# Side-chain requirements of a minibinder against a YlxP-like protein

The target was a YlxP-like protein from the Terrabacteria group. Its binding site combined strand residues, neighboring loops and a helical glutamate, presenting both nonpolar and charged groups.

Target sequence: MIIGSCTIHLHIATAQSLKEKRQVLRSLIARIRNEFNVSVAEIDDQDRWQSARLGVAVVATDRVHAQRQLESVVHFIERQRPDCPLLTYEIEML

The starting minibinder had 64 residues and met this site with two helices and the loop between them.

Starting sequence: MDEYIVISLKELLKDGDFEPAGLLIKRRKISVETIEPILEDVIKSMEGKEAKEAIKEVRKILSQ

In silico complex, binder last:
């Protein structure tokens, strides 16, 4: 059993309030949950409207599958939310 | 698409978030030709010391 984790740092380009950020993130998180069998949540920067840090976790049979799933989530975010530019992401196998 | 990257870069530079700005520039391979007019626009709203710091930090990013 492999647990893969990914931390993702986004800039919320168009948000001008925490309320707008929350609406954007709720929509994005729901879309990720609908497309992938992963755990996802905002893990930091809850008090900042222009920054979002998401955590994603996946259970997989091996590292290659875990890596592929997490990379797919990252690419999905970039396609679904071009208004939330990806700044960086880091994948770790636990 | 690219319009949101410009918006993000402007906001990051205005807020003095130079490390995230550098990450964005590197990840999206934003050219000097694109960055220069953005920086000029951003520094118009800054005081002289703040503007000098922004110029210095952007030059540092571009030298990497």
């Amino acid at each position: 059993m492999i647990i893969g984790s990914c931390t993702i740092h986004l800039h919320i380009a168009t948000a001008q309030s925490l309320k707008e950020k929350r609406q954007v993130l709720r929509s994005l998180i729901a879309r990720i949950r609908n497309e992938f069998n992963v755990s996802v949540a905002e893990i930091d920067d809850q008090d900042r409207w222009q920054s979002a840090r998401l955590g994603v976790a996946v259970v997989a049979t091996d590292r290659v599958h875990a890596q592929r799933q997490l990379e797919s989530v990252v690419h999905f975010i970039e396609r679904q939310r071009p208004d939330c530019p990806l700044l960086t992401y880091e994948i770790e196998m636990l | 698409m690219d319009e949101y990257i410009v918006i993000s870069l402007k906001e990051l530079l205005k807020d003095g978030d130079f490390e995230p700005a550098g990450l964005l520039i590197k990840r999206r391979k934003i050219s000097v030709e694109t960055i220069e007019p953005i920086l000029e626009d951003v520094i118009k709203s800054m005081e002289g010391k703040e503007a000098k710091e922004a110029i210095k930090e952007v030059r540092k990013i571009l030298s990497q």

All structures and outcomes were computed rather than measured, with changes in binding judged by how a structure prediction model rated each interface. Each variant was made from the running best binder and compared with it, and only improvements were carried forward.

## 1. Arg27Gln

Arg27Gln decreased predicted affinity. The arginine, on the binder's second helix, had formed a salt bridge with target Glu78 and rested against target Leu86 and Tyr89. Losing the charge pair may have mattered in this background, but the variant could not be placed reliably.

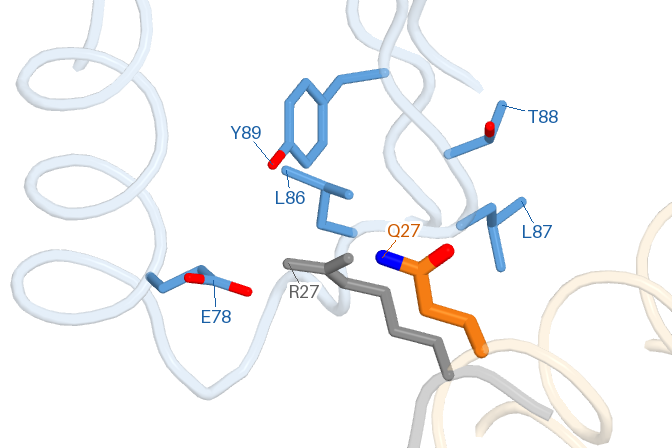
Arg27Gln near target Glu78, Leu86 and Tyr89, with the old side chain gray, the new one orange and target residues blue. Each close-up shows one of several predicted models, with close polar atoms joined by dashes; the description keeps to bonds found in a majority of the models.

## 2. Asp2Asn + Ile7Leu

With Asp2Asn + Ile7Leu, the modelled interface improved, and both substitutions were kept. On the binder's first helix, Leu7 packed against target Ala13, which isoleucine had only grazed. Binder Asn2 brushed target Pro82, whereas aspartate had made no stable contact. Leucine's different branching may have fitted better, although neither substitution was tested alone.

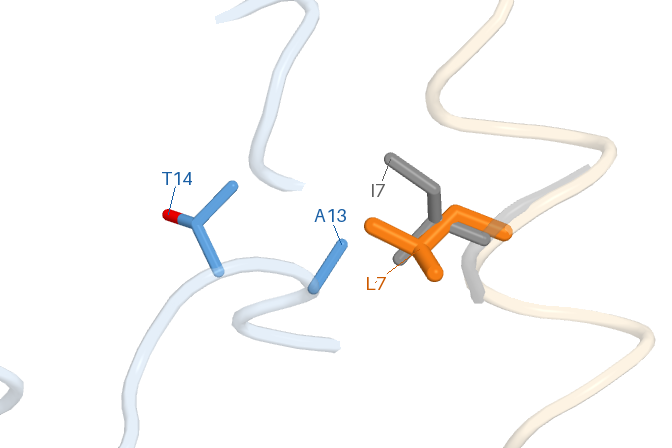
Ile7Leu beside target Ala13 and Thr14.

## 3. Tyr4His

Tyr4His was strongly disfavored by the calculation. The first-helix tyrosine had lain against target Thr14, Pro82 and Asp83, and no dependable binding arrangement emerged with histidine. The smaller, more polar ring was perhaps unable to span these loop residues.

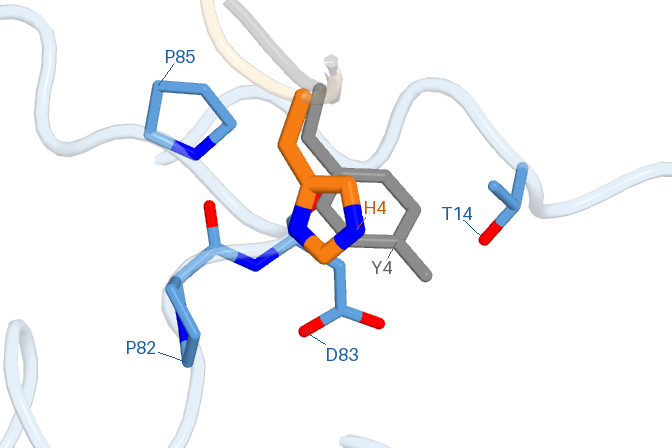
Tyr4His with target Thr14, Pro82 and Asp83.

## 4. Leu24Met + Arg28Val

Leu24Met + Arg28Val decreased predicted affinity sharply. On the binder's second helix, Leu24 had packed against target Leu87, and Arg28 had paired with target Glu78. The variant's position was uncertain, so altered hydrophobic packing could not be distinguished from the loss of a polar side chain as the cause.

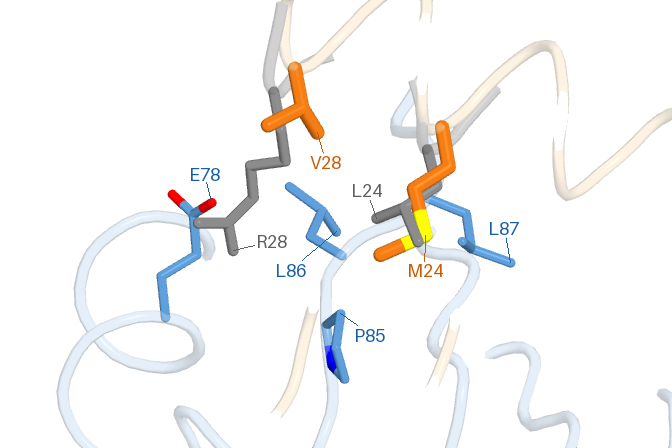
Leu24Met + Arg28Val laid onto the earlier design's pose, near target Glu78 and Leu87.

## 5. Arg28Gln

The calculation favored Arg28Gln, which joined the running best. A salt bridge to target Glu78 gave way to a hydrogen bond with the backbone of target Leu86, suggesting that a shorter, neutral amide suited this loop. Binder Arg27 also shifted its packing from target Tyr89 to target Leu87.

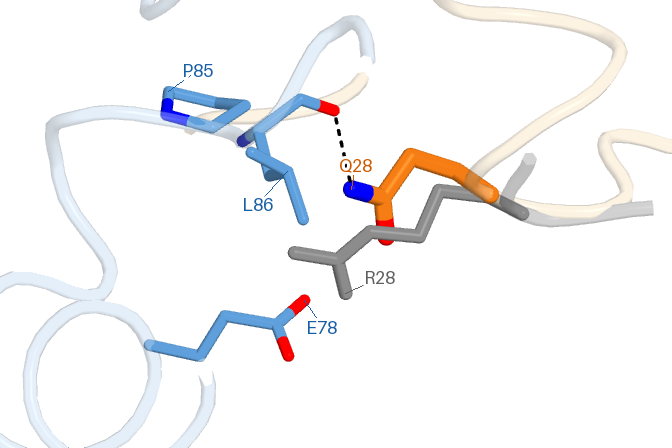
Arg28Gln with target Glu78, Pro85 and Leu86.

## 6. Glu11Ile + Asp17Val

With Glu11Ile + Asp17Val, the modelled interface deteriorated greatly. Binder Glu11, on the first helix, had hydrogen-bonded to target Gln50, while Asp17 in the binder's loop had formed a salt bridge with target Arg48. Hydrocarbon side chains can supply neither interaction, which may explain why no reliable complex was predicted.

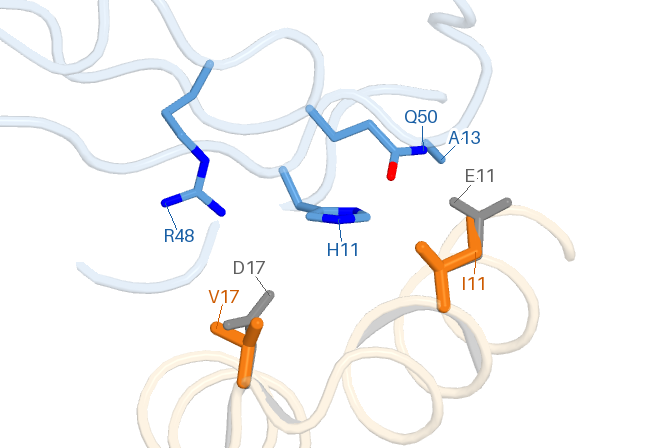
Glu11Ile + Asp17Val superimposed on the earlier design's pose, near target Arg48 and Gln50.

## 7. Glu11Gln + Asp17Glu

Glu11Gln + Asp17Glu increased predicted affinity, and the pair was carried forward. Binder Gln11 kept the hydrogen bond to target Gln50, added one to the backbone of target Ala13 and packed against target His11. Binder Glu17 preserved the salt bridge to target Arg48. Unlike a carboxylate, an amide can donate hydrogen bonds, a plausible advantage that was not isolated here.

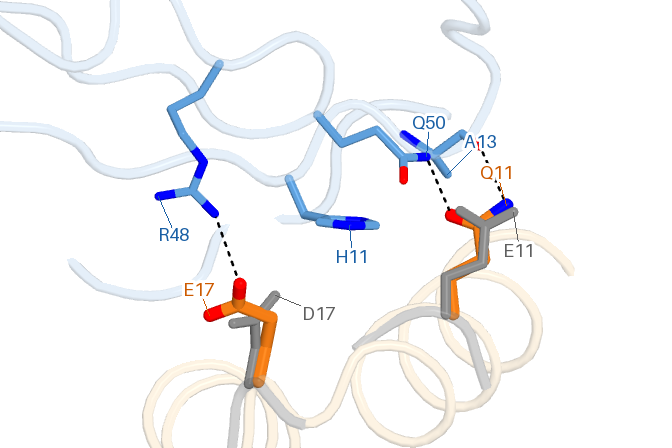
Glu11Gln + Asp17Glu with target His11, Ala13, Arg48 and Gln50.

## 8. Pro20Asp + Arg27Gln

Pro20Asp + Arg27Gln improved the modelled interface and became the running best. Binder Asp20, on the second helix, settled against target Leu87, which proline had scarcely reached. Binder Gln27 lost the salt bridge to target Glu78 but stayed against target Leu86 and Leu87. Since Arg27Gln had been disfavored in variant 1, its effect apparently depended on binder Asp20 or the intervening substitutions.

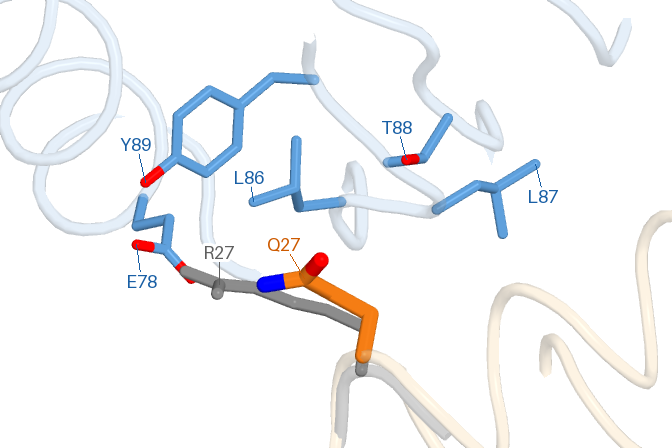
Arg27Gln beside target Glu78, Leu86 and Leu87.

## 9. Leu24Tyr + Gln28Leu

The calculation strongly disfavored Leu24Tyr + Gln28Leu and gave no trustworthy placement. Leucine's side chain could not reproduce the hydrogen bond from binder Gln28 to the backbone of target Leu86, and tyrosine may have been too bulky beside target Leu87. Either could have been responsible.

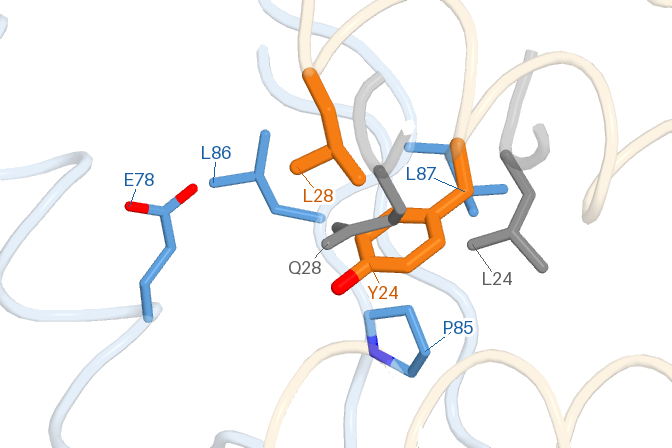
Leu24Tyr + Gln28Leu overlaid on the earlier design's pose, near target Leu86 and Leu87.

## 10. Tyr4Asn + Gln27Phe

Tyr4Asn + Gln27Phe brought a large decrease in predicted affinity. Binder Asn4 gained a hydrogen bond to the backbone of target Pro82 but lost contact with target Thr14, while binder Phe27 spread across target Leu86 through Tyr89. Elsewhere, binder Gln11 moved its packing from target His11 to Ala13, and binder Leu23 lost target Thr88. The new contacts may have failed to compensate for the missing tyrosine ring.

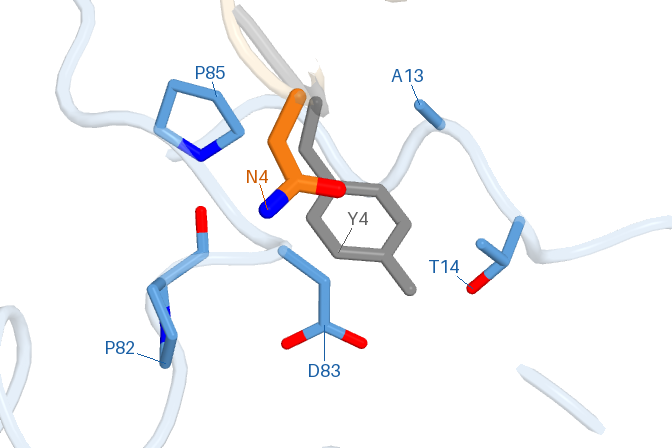
Tyr4Asn with target Thr14, Pro82 and Asp83.

## 11. Leu24Val

After Leu24Val, the modelled interface deteriorated severely. Valine still lay against target Leu87, so the contacts did not explain the result. Its shorter reach or lower helix propensity may have contributed.

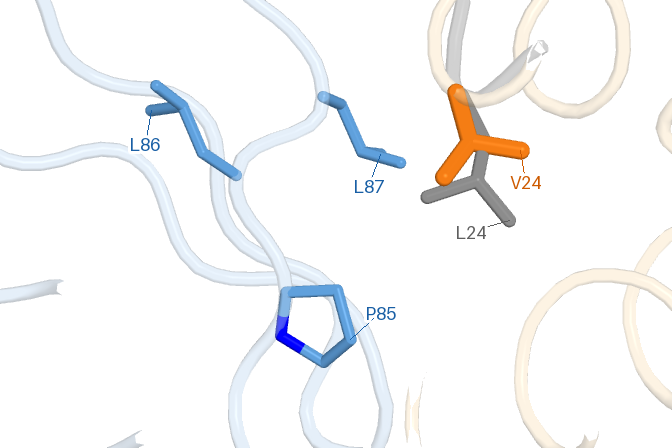
Leu24Val beside target Pro85, Leu86 and Leu87.

## 12. Tyr4Ile + Gln27Met

Tyr4Ile + Gln27Met was disfavored by the calculation. Binder Ile4 kept contact with target Asp83 and reached target Pro85, but gave up target Thr14 and Pro82. Binder Met27 added packing against target Thr88 and Tyr89. As in variant 10, the cost may have come from no longer bridging two target loops.

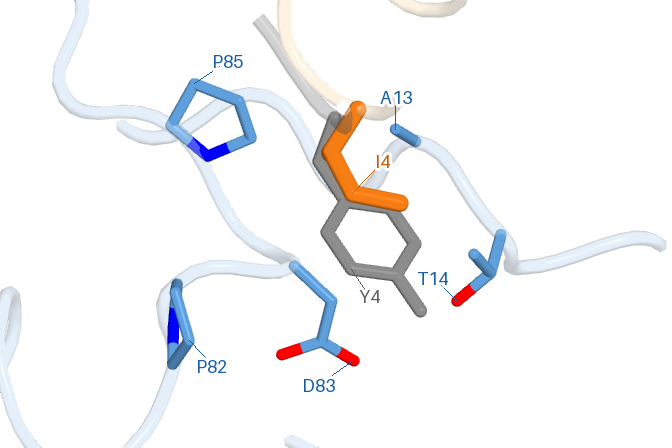
Tyr4Ile with target Thr14, Pro82, Asp83 and Pro85.

## 13. Leu12Ile

Leu12Ile left predicted affinity essentially unchanged and was not retained. Both isomers packed against target His11 from the binder's first helix, suggesting that this contact tolerated either branching pattern.

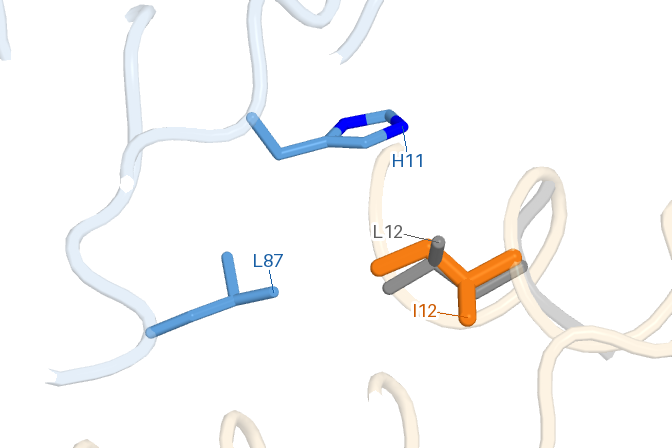
Leu12Ile near target His11 and Leu87.

## 14. Asp20Gly + Gln27Arg

For Asp20Gly + Gln27Arg, predicted affinity decreased steeply. Binder Arg27 regained the salt bridge to target Glu78 but withdrew from target Leu87, which binder Gly20 hardly contacted. Binder Gln28 also lost its hydrogen bond to target Leu86. The restored charge pair apparently could not offset these losses, and glycine may additionally have loosened the helix.

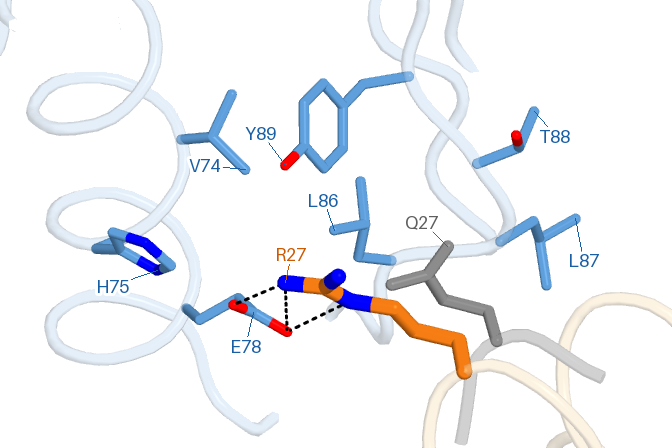
Gln27Arg with target Glu78, Leu86 and Leu87.

## 15. Glu17Asn + Leu24Met

With Glu17Asn + Leu24Met, the modelled interface deteriorated. The binder's neutral Asn17 lost the salt bridge to target Arg48 and found no lasting partner. Binder Met24 touched target Pro85 as well as Leu87, while binder Leu23 lost target Thr88. The missing charge was a likely contributor, but methionine could not be ruled out.

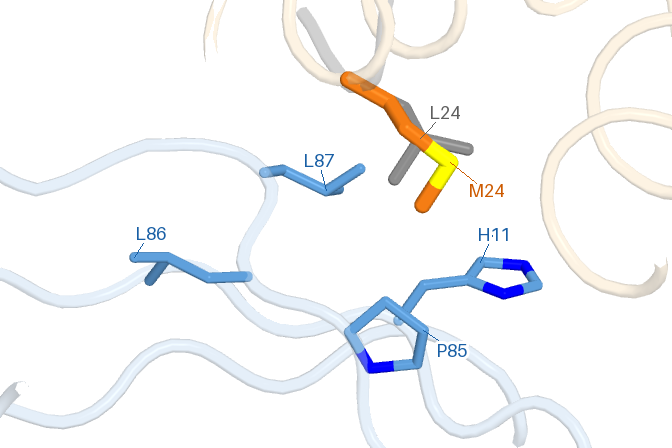
Leu24Met beside target Pro85 and Leu87.

## 16. Ile5Trp

Ile5Trp was heavily disfavored by the calculation. The first-helix isoleucine had packed against target Pro85, whereas tryptophan made only glancing contact. The large, rigid indole probably could not occupy the space that suited a compact aliphatic group.

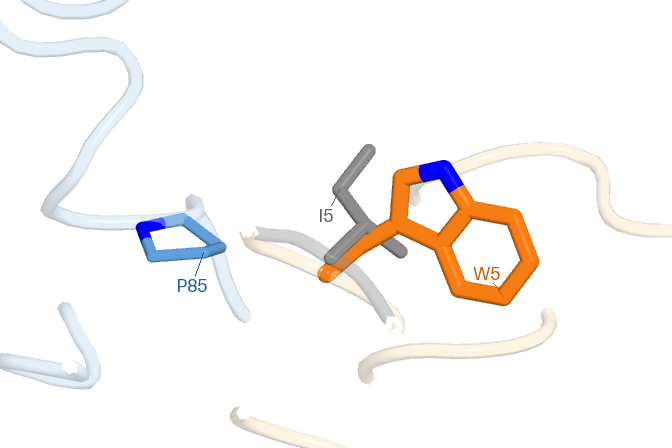
Ile5Trp beside target Pro85.

## 17. Leu7Met + Gln27Met

Leu7Met + Gln27Met made no appreciable difference to the modelled interface, and neither substitution was kept. Binder Met7 lay against target Ala13 as leucine had, and binder Met27 again extended onto target Thr88 and Tyr89. Unless opposing effects cancelled, that extra coverage was worth little, which pointed to Tyr4Ile as the likelier liability in variant 12.

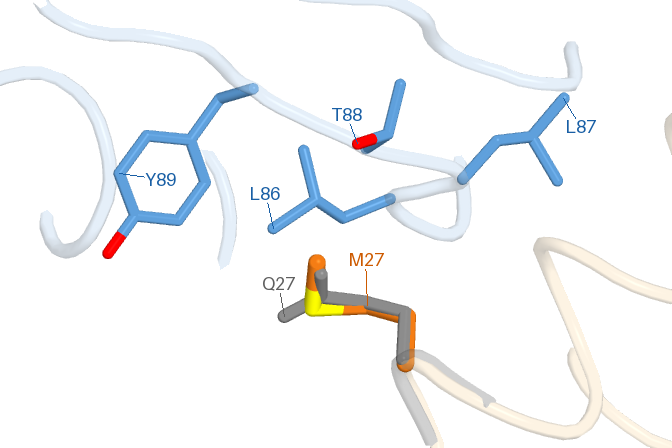
Gln27Met with target Leu86, Leu87, Thr88 and Tyr89.

## The resulting design and the target's preferences

The best design overall was variant 8, whose predicted affinity was far above that of the start and whose interface was modelled with confidence. It carried Asp2Asn + Ile7Leu + Glu11Gln + Asp17Glu + Pro20Asp + Arg27Gln + Arg28Gln.

Final sequence: MNEYIVLSLKQLLKDGEFEDAGLLIKQQKISVETIEPILEDVIKSMEGKEAKEAIKEVRKILSQ

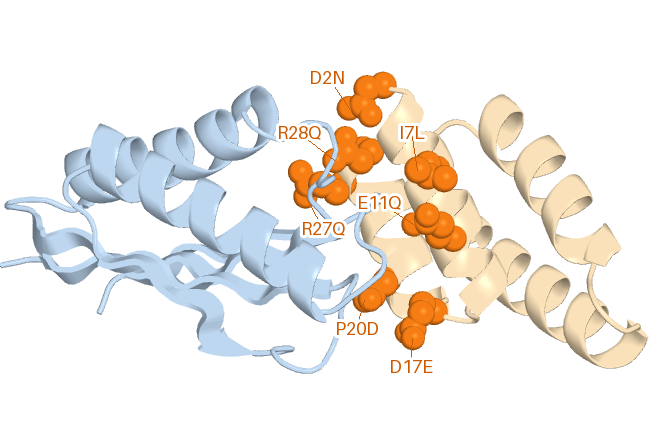
The whole final complex, with the target pale blue, the binder pale orange and side chains that differ from the start as orange spheres.

On the binder's first helix, the predictions favored Tyr4 across target Thr14, Pro82 and Asp83, a compact Ile5 against target Pro85, and leucine or methionine at position 7 against target Ala13. Binder Ser8, Gln11 and Leu12 surrounded target His11, with the glutamine also hydrogen-bonding to target Ala13 and Gln50. In the binder's loop, they favored an acidic residue at position 17, opposite target Arg48.

On the second helix, the favored arrangement gathered binder Asp20, Leu23, Leu24 and Gln27 around target Leu87, while binder Gln28 bonded to the backbone of target Leu86. Every variant that replaced binder Leu24 was disfavored, although only valine was tested alone. Salt bridges to target Glu78 were dispensable in this arrangement.

The clearest binder substitutions to avoid, according to the predictions, were Tyr4His, Ile5Trp and Leu24Val. Paired substitutions also argued, less directly, against nonpolar side chains at binder positions 11, 17 and 28 and glycine at position 20. Overall, the calculation favored well-fitted packing and well-placed polar groups over additional bulk.